# Side-chain changes in a minibinder for an LprI-like protein

A glutamate on one of the target's helices marked the binding site: it accepted hydrogen bonds from the backbone at the very start of the binder's first helix. The target was a lysozyme inhibitor LprI-like N-terminal domain-containing protein from Gammaproteobacteria, and the binder was a three-helix minibinder of 90 residues.

Target sequence: MRFLFSLTALLIAFQTYSDELPTCMENAQTQLEINQCAGINLLTVRSKLENLLEKIKYAYKSASPEFLTKLDVSQKAWEKSLKADMEMKYPLEDKRLQYGSVYPMCASGFESRLVLARIEFLKEWLKGHEDGDVCSGSIMHSYSIQRDCSDIGK

Starting binder sequence: GVLRAMLEQALALYEVVQALKAEGVDEELFQMIYEVLADFVMRMFEVYDDSGVDLDDPEDVERFIEYLREVMRPYVEEFERLVEEARRRQ

From that glutamate, E50, the site ran back along the target through L43, G39 and Q36 to L32, and was met mainly by binder helices 1 and 2. All structures and binding outcomes here were computed, and none was measured. Each variant was made from, and compared with, the best design up to that point, called the template.

## 1. V41->A

Binder V41, in helix 2, rested against target G39 and was shortened to alanine. Predicted binding was greatly reduced, and the template kept its valine.

The variant could not be placed on the target with confidence, so the reason had to be inferred from the template. Glycine has no side chain and leaves a hollow on a helix surface. Valine probably filled that hollow, whereas the lone methyl group of alanine fell short.

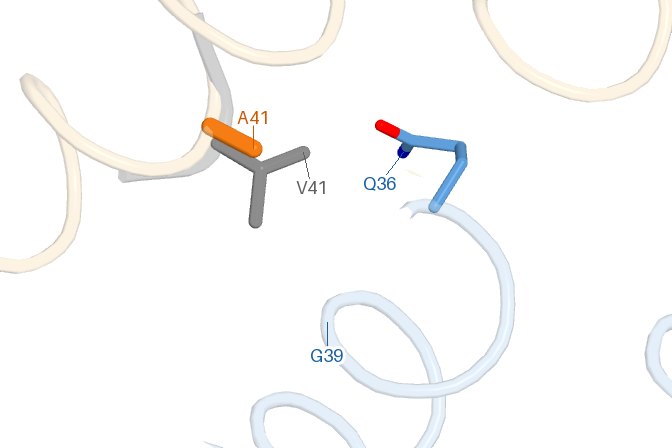
V41->A laid onto the template's pose, with the old side chain in gray, the new one in orange, and target Q36 and G39 in blue. Only one of the repeated predictions is pictured each time, with dashes for its possible hydrogen bonds; a bond that most other predictions lack is treated as absent in the text.

## 2. L37->K

One turn earlier in helix 2, lysine replaced binder L37, which lay against target Q36. This variant came out far behind in the prediction and was dropped.

No reliable binding arrangement emerged. Although glutamine ends in a polar amide, its methylene groups offer a surface for nonpolar packing. Lysine may have fitted that surface poorly while bringing a charge into a partly buried space.

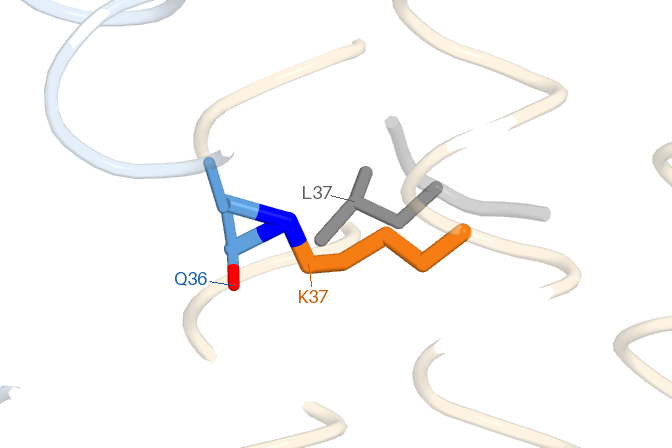
L37->K beside target Q36.

## 3. R4->L

Binder R4, near the start of helix 1, made a backbone hydrogen bond to target E50. Changing it to leucine left predicted binding essentially unchanged, and arginine stayed.

Leucine made the same bond. Because the interaction used the main chain, it plausibly depended more on the position of the helix than on which of these side chains was attached.

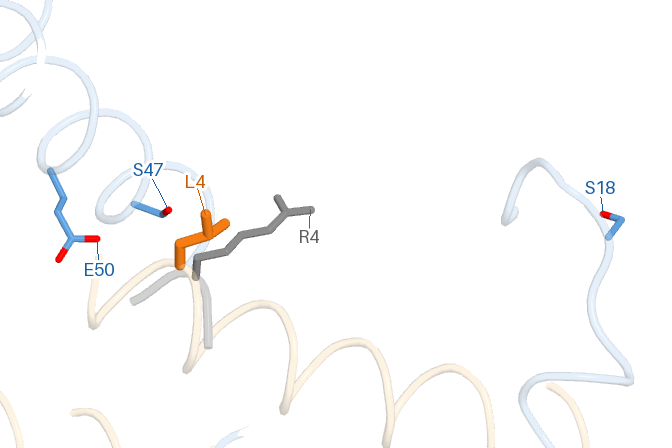
R4->L with target S18, S47 and E50.

## 4. E77->L

In helix 3, binder E77 had no consistent contact with the target and was mutated to leucine. The variant finished about level with the template in the prediction and was not retained.

The binder shifted on the target, but leucine found no lasting partner either. Extra hydrophobic surface presumably offered little where there was nothing to bury it against.

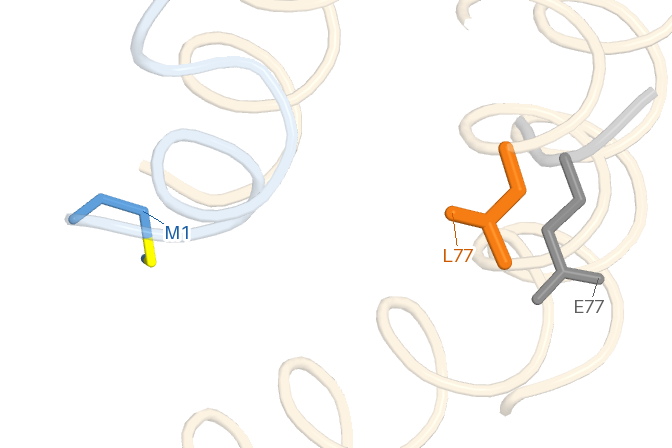
E77->L with target M1.

## 5. L11->K

Binder L11, in helix 1, touched target L21 before being exchanged for lysine. The mutation was expected to reduce affinity, so leucine remained.

In a shifted pose, the lysine lay against target Y17 and L21 and hydrogen-bonded to the backbone of target Y17 and S18. Elsewhere, binder Y48 reached target R46, and binder E80 reached target F3. These additions did not explain the loss. One possibility was that drawing a charged group partly out of water cost more than the new interactions repaid.

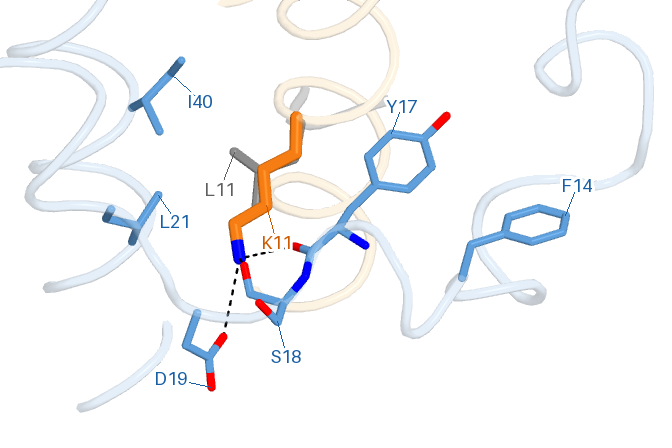
L11->K among target residues including Y17, S18 and L21.

## 6. L7->D

Aspartate took the place of binder L7, a helix 1 residue nestled against target L43 and T44. Predicted binding fell steeply, and the template was left as it was.

The modelled complex was too uncertain for contacts to be read. Aspartate branches much as leucine does, but it is shorter and charged, and it probably made a poor neighbor for the hydrocarbon side chain of target L43.

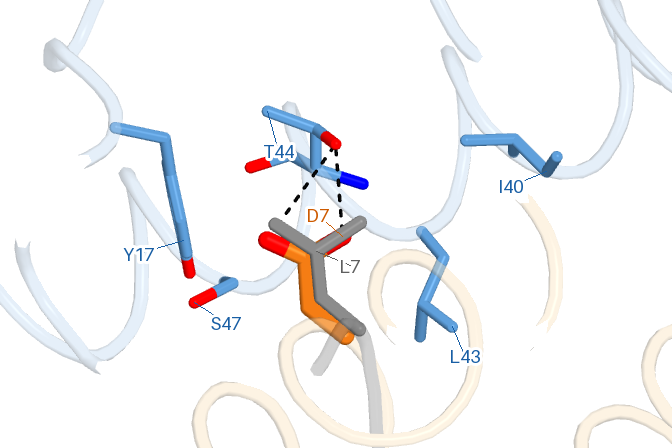
L7->D with target Y17, I40, L43, T44 and S47.

## 7. V2->F

Binder V2, whose backbone bonded to target E50 from the tip of helix 1, was enlarged to phenylalanine. The prediction put this variant far behind, and valine was kept.

No trustworthy pose was obtained. A bulky ring might have disturbed the approach of the helix tip to the glutamate, although the backbone contact alone did not account for so large an effect.

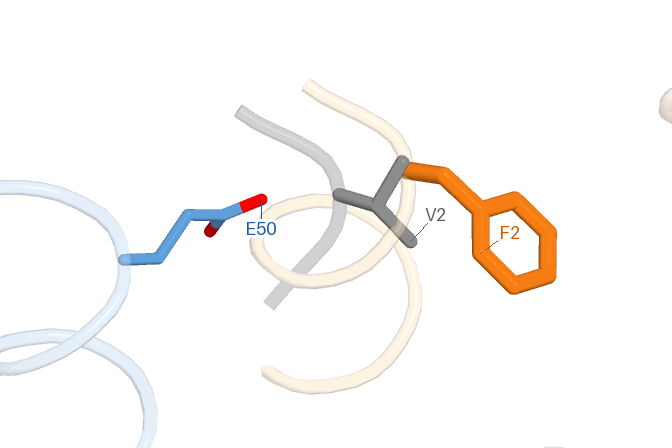
V2->F next to target E50.

## 8. D56->Y

Binder D56, in the loop after helix 2, leaned on target K57 and formed a salt bridge with it. With tyrosine in its place, predicted affinity was about the same, and the mutation was not carried forward.

The pose moved and the salt bridge disappeared, but tyrosine still lay along the lysine. Either that packing compensated, or the charge pair had been worth little, as is common for salt bridges exposed to water.

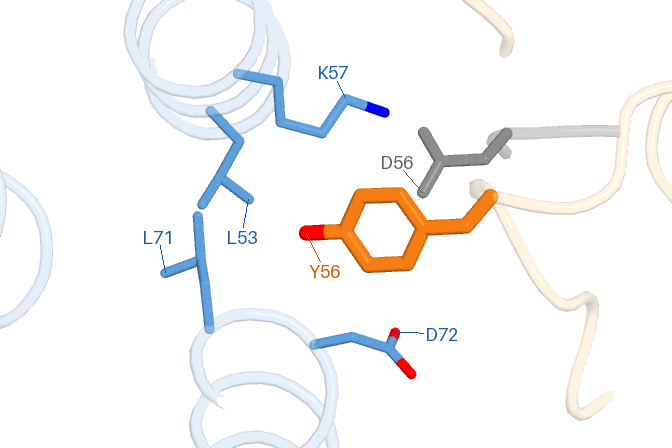
D56->Y with target L53, K57, L71 and D72.

## 9. L3->F

Binder L3, in helix 1, sat against target R46, S47 and E50 and made a backbone hydrogen bond to that glutamate. It was replaced by phenylalanine. Predicted binding was greatly improved, and this variant became the template.

Phenylalanine kept the same partners while the binder settled into a different pose. Binder D54 gained a salt bridge with target K76 and binder D56 met target D72, while binder D49 lost its salt bridge with target R46. The broad ring probably covered the aliphatic stems of the arginine and glutamate better than leucine had, though the rearranged contacts may also have contributed.

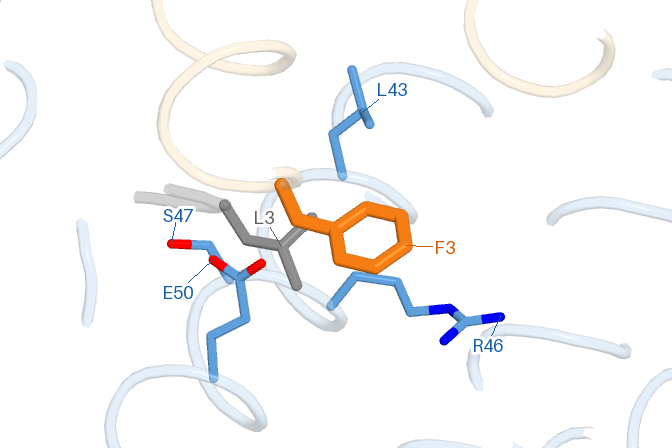
L3->F with target L43, R46, S47 and E50.

## 10. L7->V

In the new template, binder L7 still contacted target L43 and T44, and this time it became valine. The variant came out behind in the prediction and was set aside.

Valine retained both neighbors and also touched target Y17 as the binder moved. Taken with the aspartate result, this suggested that the position needed both nonpolar character and the reach of leucine. Valine's lower preference for helices could have added to the penalty.

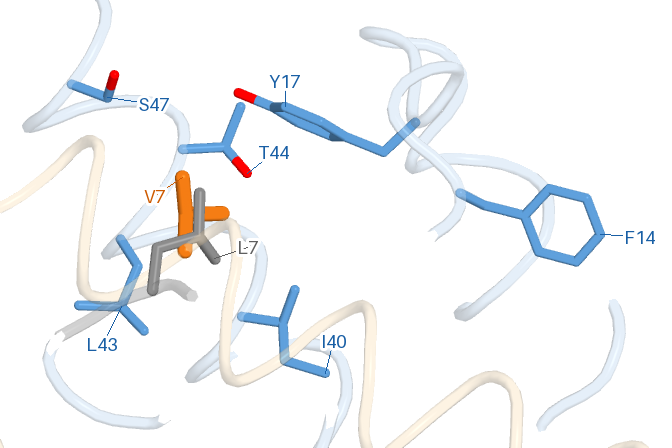
L7->V among target residues including Y17, L43 and T44.

## 11. F3->E

Binder F3, whose ring covered target R46, S47 and E50, was mutated to glutamate. This change was expected to reduce affinity severely, so phenylalanine stayed.

The variant had no dependable placement on the target. A pairing with target R46 was conceivable, but the mutation removed the ring and put a negative charge near target E50, both likely disadvantages.

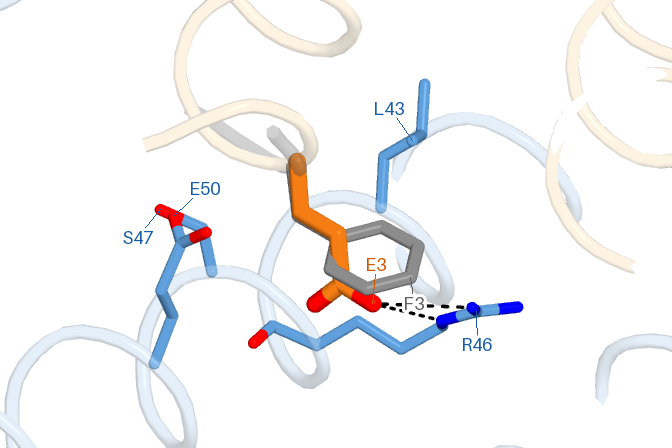
F3->E with target L43, R46, S47 and E50.

## 12. F3->V

Valine was next substituted for the same binder F3, against target R46, S47 and E50. Predicted binding was sharply reduced, and the template again stood.

Valine preserved those contacts and the backbone bond, yet the pose changed. The binder's loop lost its contacts with target K76 and D72, while binder D49 and D50 formed salt bridges with target R46 and K83, respectively. Across the residues tried here, a large nonpolar surface seemed to matter more than simply touching the same neighbors.

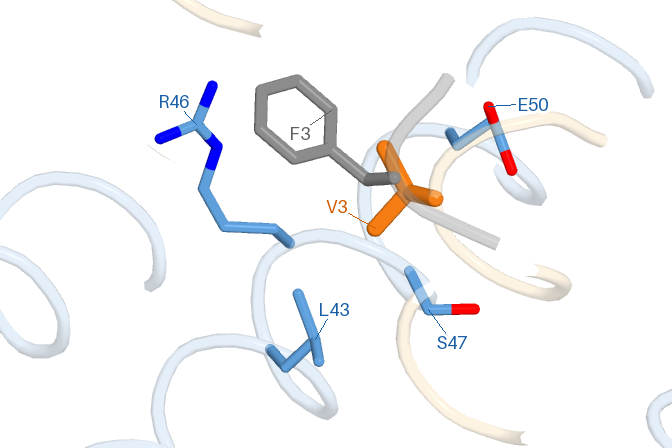
F3->V with target L43, R46, S47 and E50.

## 13. Y34->S

Binder Y34, in helix 2, spread across target L32, E33 and Q36 and was cut down to serine. The variant came out ahead in the prediction and became the template, now carrying L3->F + Y34->S.

Serine still touched target L32 and was linked to target Q36 by a backbone hydrogen bond. Another backbone hydrogen bond appeared between binder D49 and target K83. The tyrosine may have been too bulky here, with the smaller residue letting the helices sit together more comfortably.

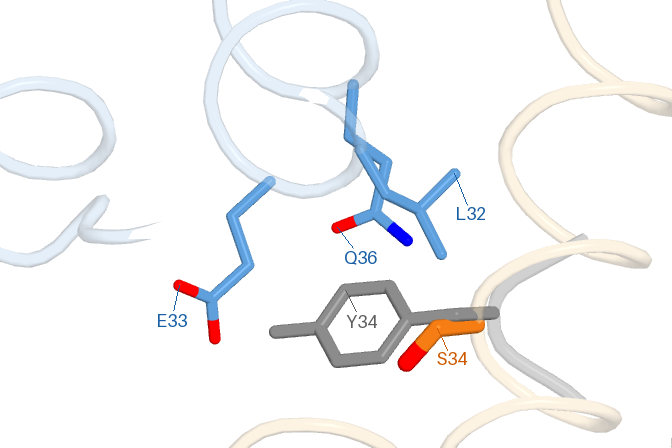
Y34->S with target L32, E33 and Q36.

## 14. A38->L

A turn farther along helix 2, binder A38 only grazed target L32 and Q36 in the current template. Its mutation to leucine was expected to enhance affinity and was added to the template.

With an adjustment of the pose, leucine fitted against target L32, N35 and Q36 and reached P104 in a target loop. It appeared to fill a space that alanine had left open, with the target's leucine and proline providing suitable nonpolar walls.

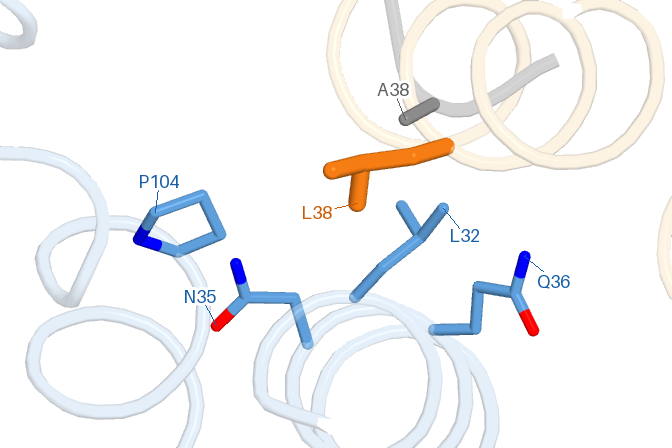
A38->L with target L32, N35, Q36 and P104.

## 15. F45->G

Binder F45, in helix 2, lay over target L42 and L43, and mutation to glycine removed its side chain entirely. Predicted binding hardly changed, and the template retained phenylalanine.

Glycine made no persistent contact with the target, and no new interaction explained why the loss was tolerated. The rest of this interface may have been sufficient to hold the binder in place.

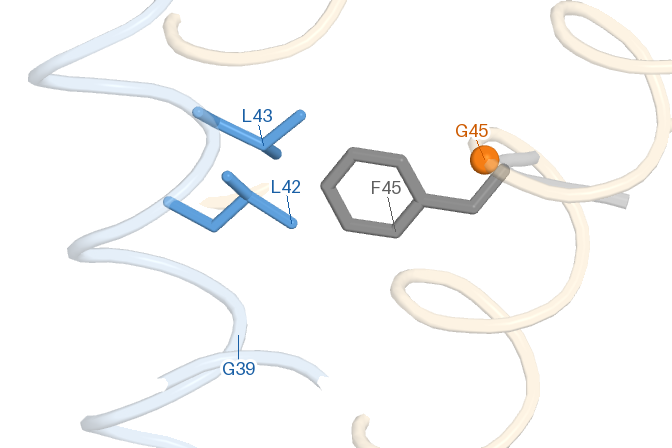
F45->G with target G39, L42 and L43.

## 16. Q31->V

Binder Q31, early in helix 2, just brushed target L32 and was changed to valine. The prediction showed no clear difference, so glutamine remained.

Valine made similarly marginal contact. The position probably lay too near the rim of the interface for a small hydrophobic residue to bury much surface.

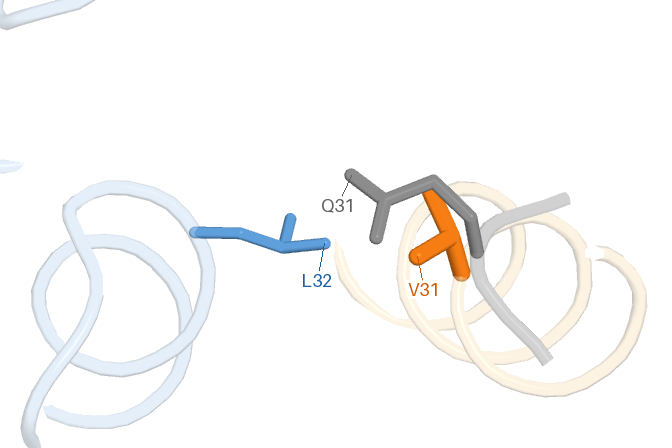
Q31->V near target L32.

## The resulting design and the target's preferences

The best design carried L3->F + Y34->S + A38->L. It came out far ahead of the starting design in the prediction, and its interface was modelled with confidence.

Final binder sequence: GVFRAMLEQALALYEVVQALKAEGVDEELFQMISEVLLDFVMRMFEVYDDSGVDLDDPEDVERFIEYLREVMRPYVEEFERLVEEARRRQ

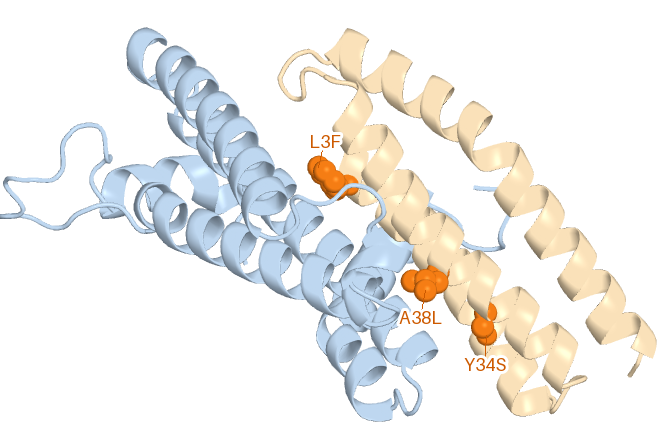
The whole final complex, with the target in pale blue, the binder in pale orange, and the side chains of L3->F + Y34->S + A38->L as orange spheres.

On binder helix 1, the predictions favored a first turn that offered its backbone to target E50, with a large aromatic residue at position 3 covering target R46, S47 and E50. They also favored leucine at binder position 7 against target L43 and T44, valine over phenylalanine at position 2, and leucine over lysine at position 11.

On binder helix 2, they favored side chains matched to the available room: a small serine at position 34 by target L32, leucine at 37 against target Q36, leucine at 38 reaching target P104, and valine at 41 over target G39. Binder positions 4, 31, 45, 56 and 77 each tolerated the one substitution tried, with no predicted gain.

The changes to avoid, according to the predictions, were putting charged residues at binder packing positions 3, 7, 11 and 37, shrinking the side chains at 3, 7 and 41, and placing bulky rings at 2 and 34.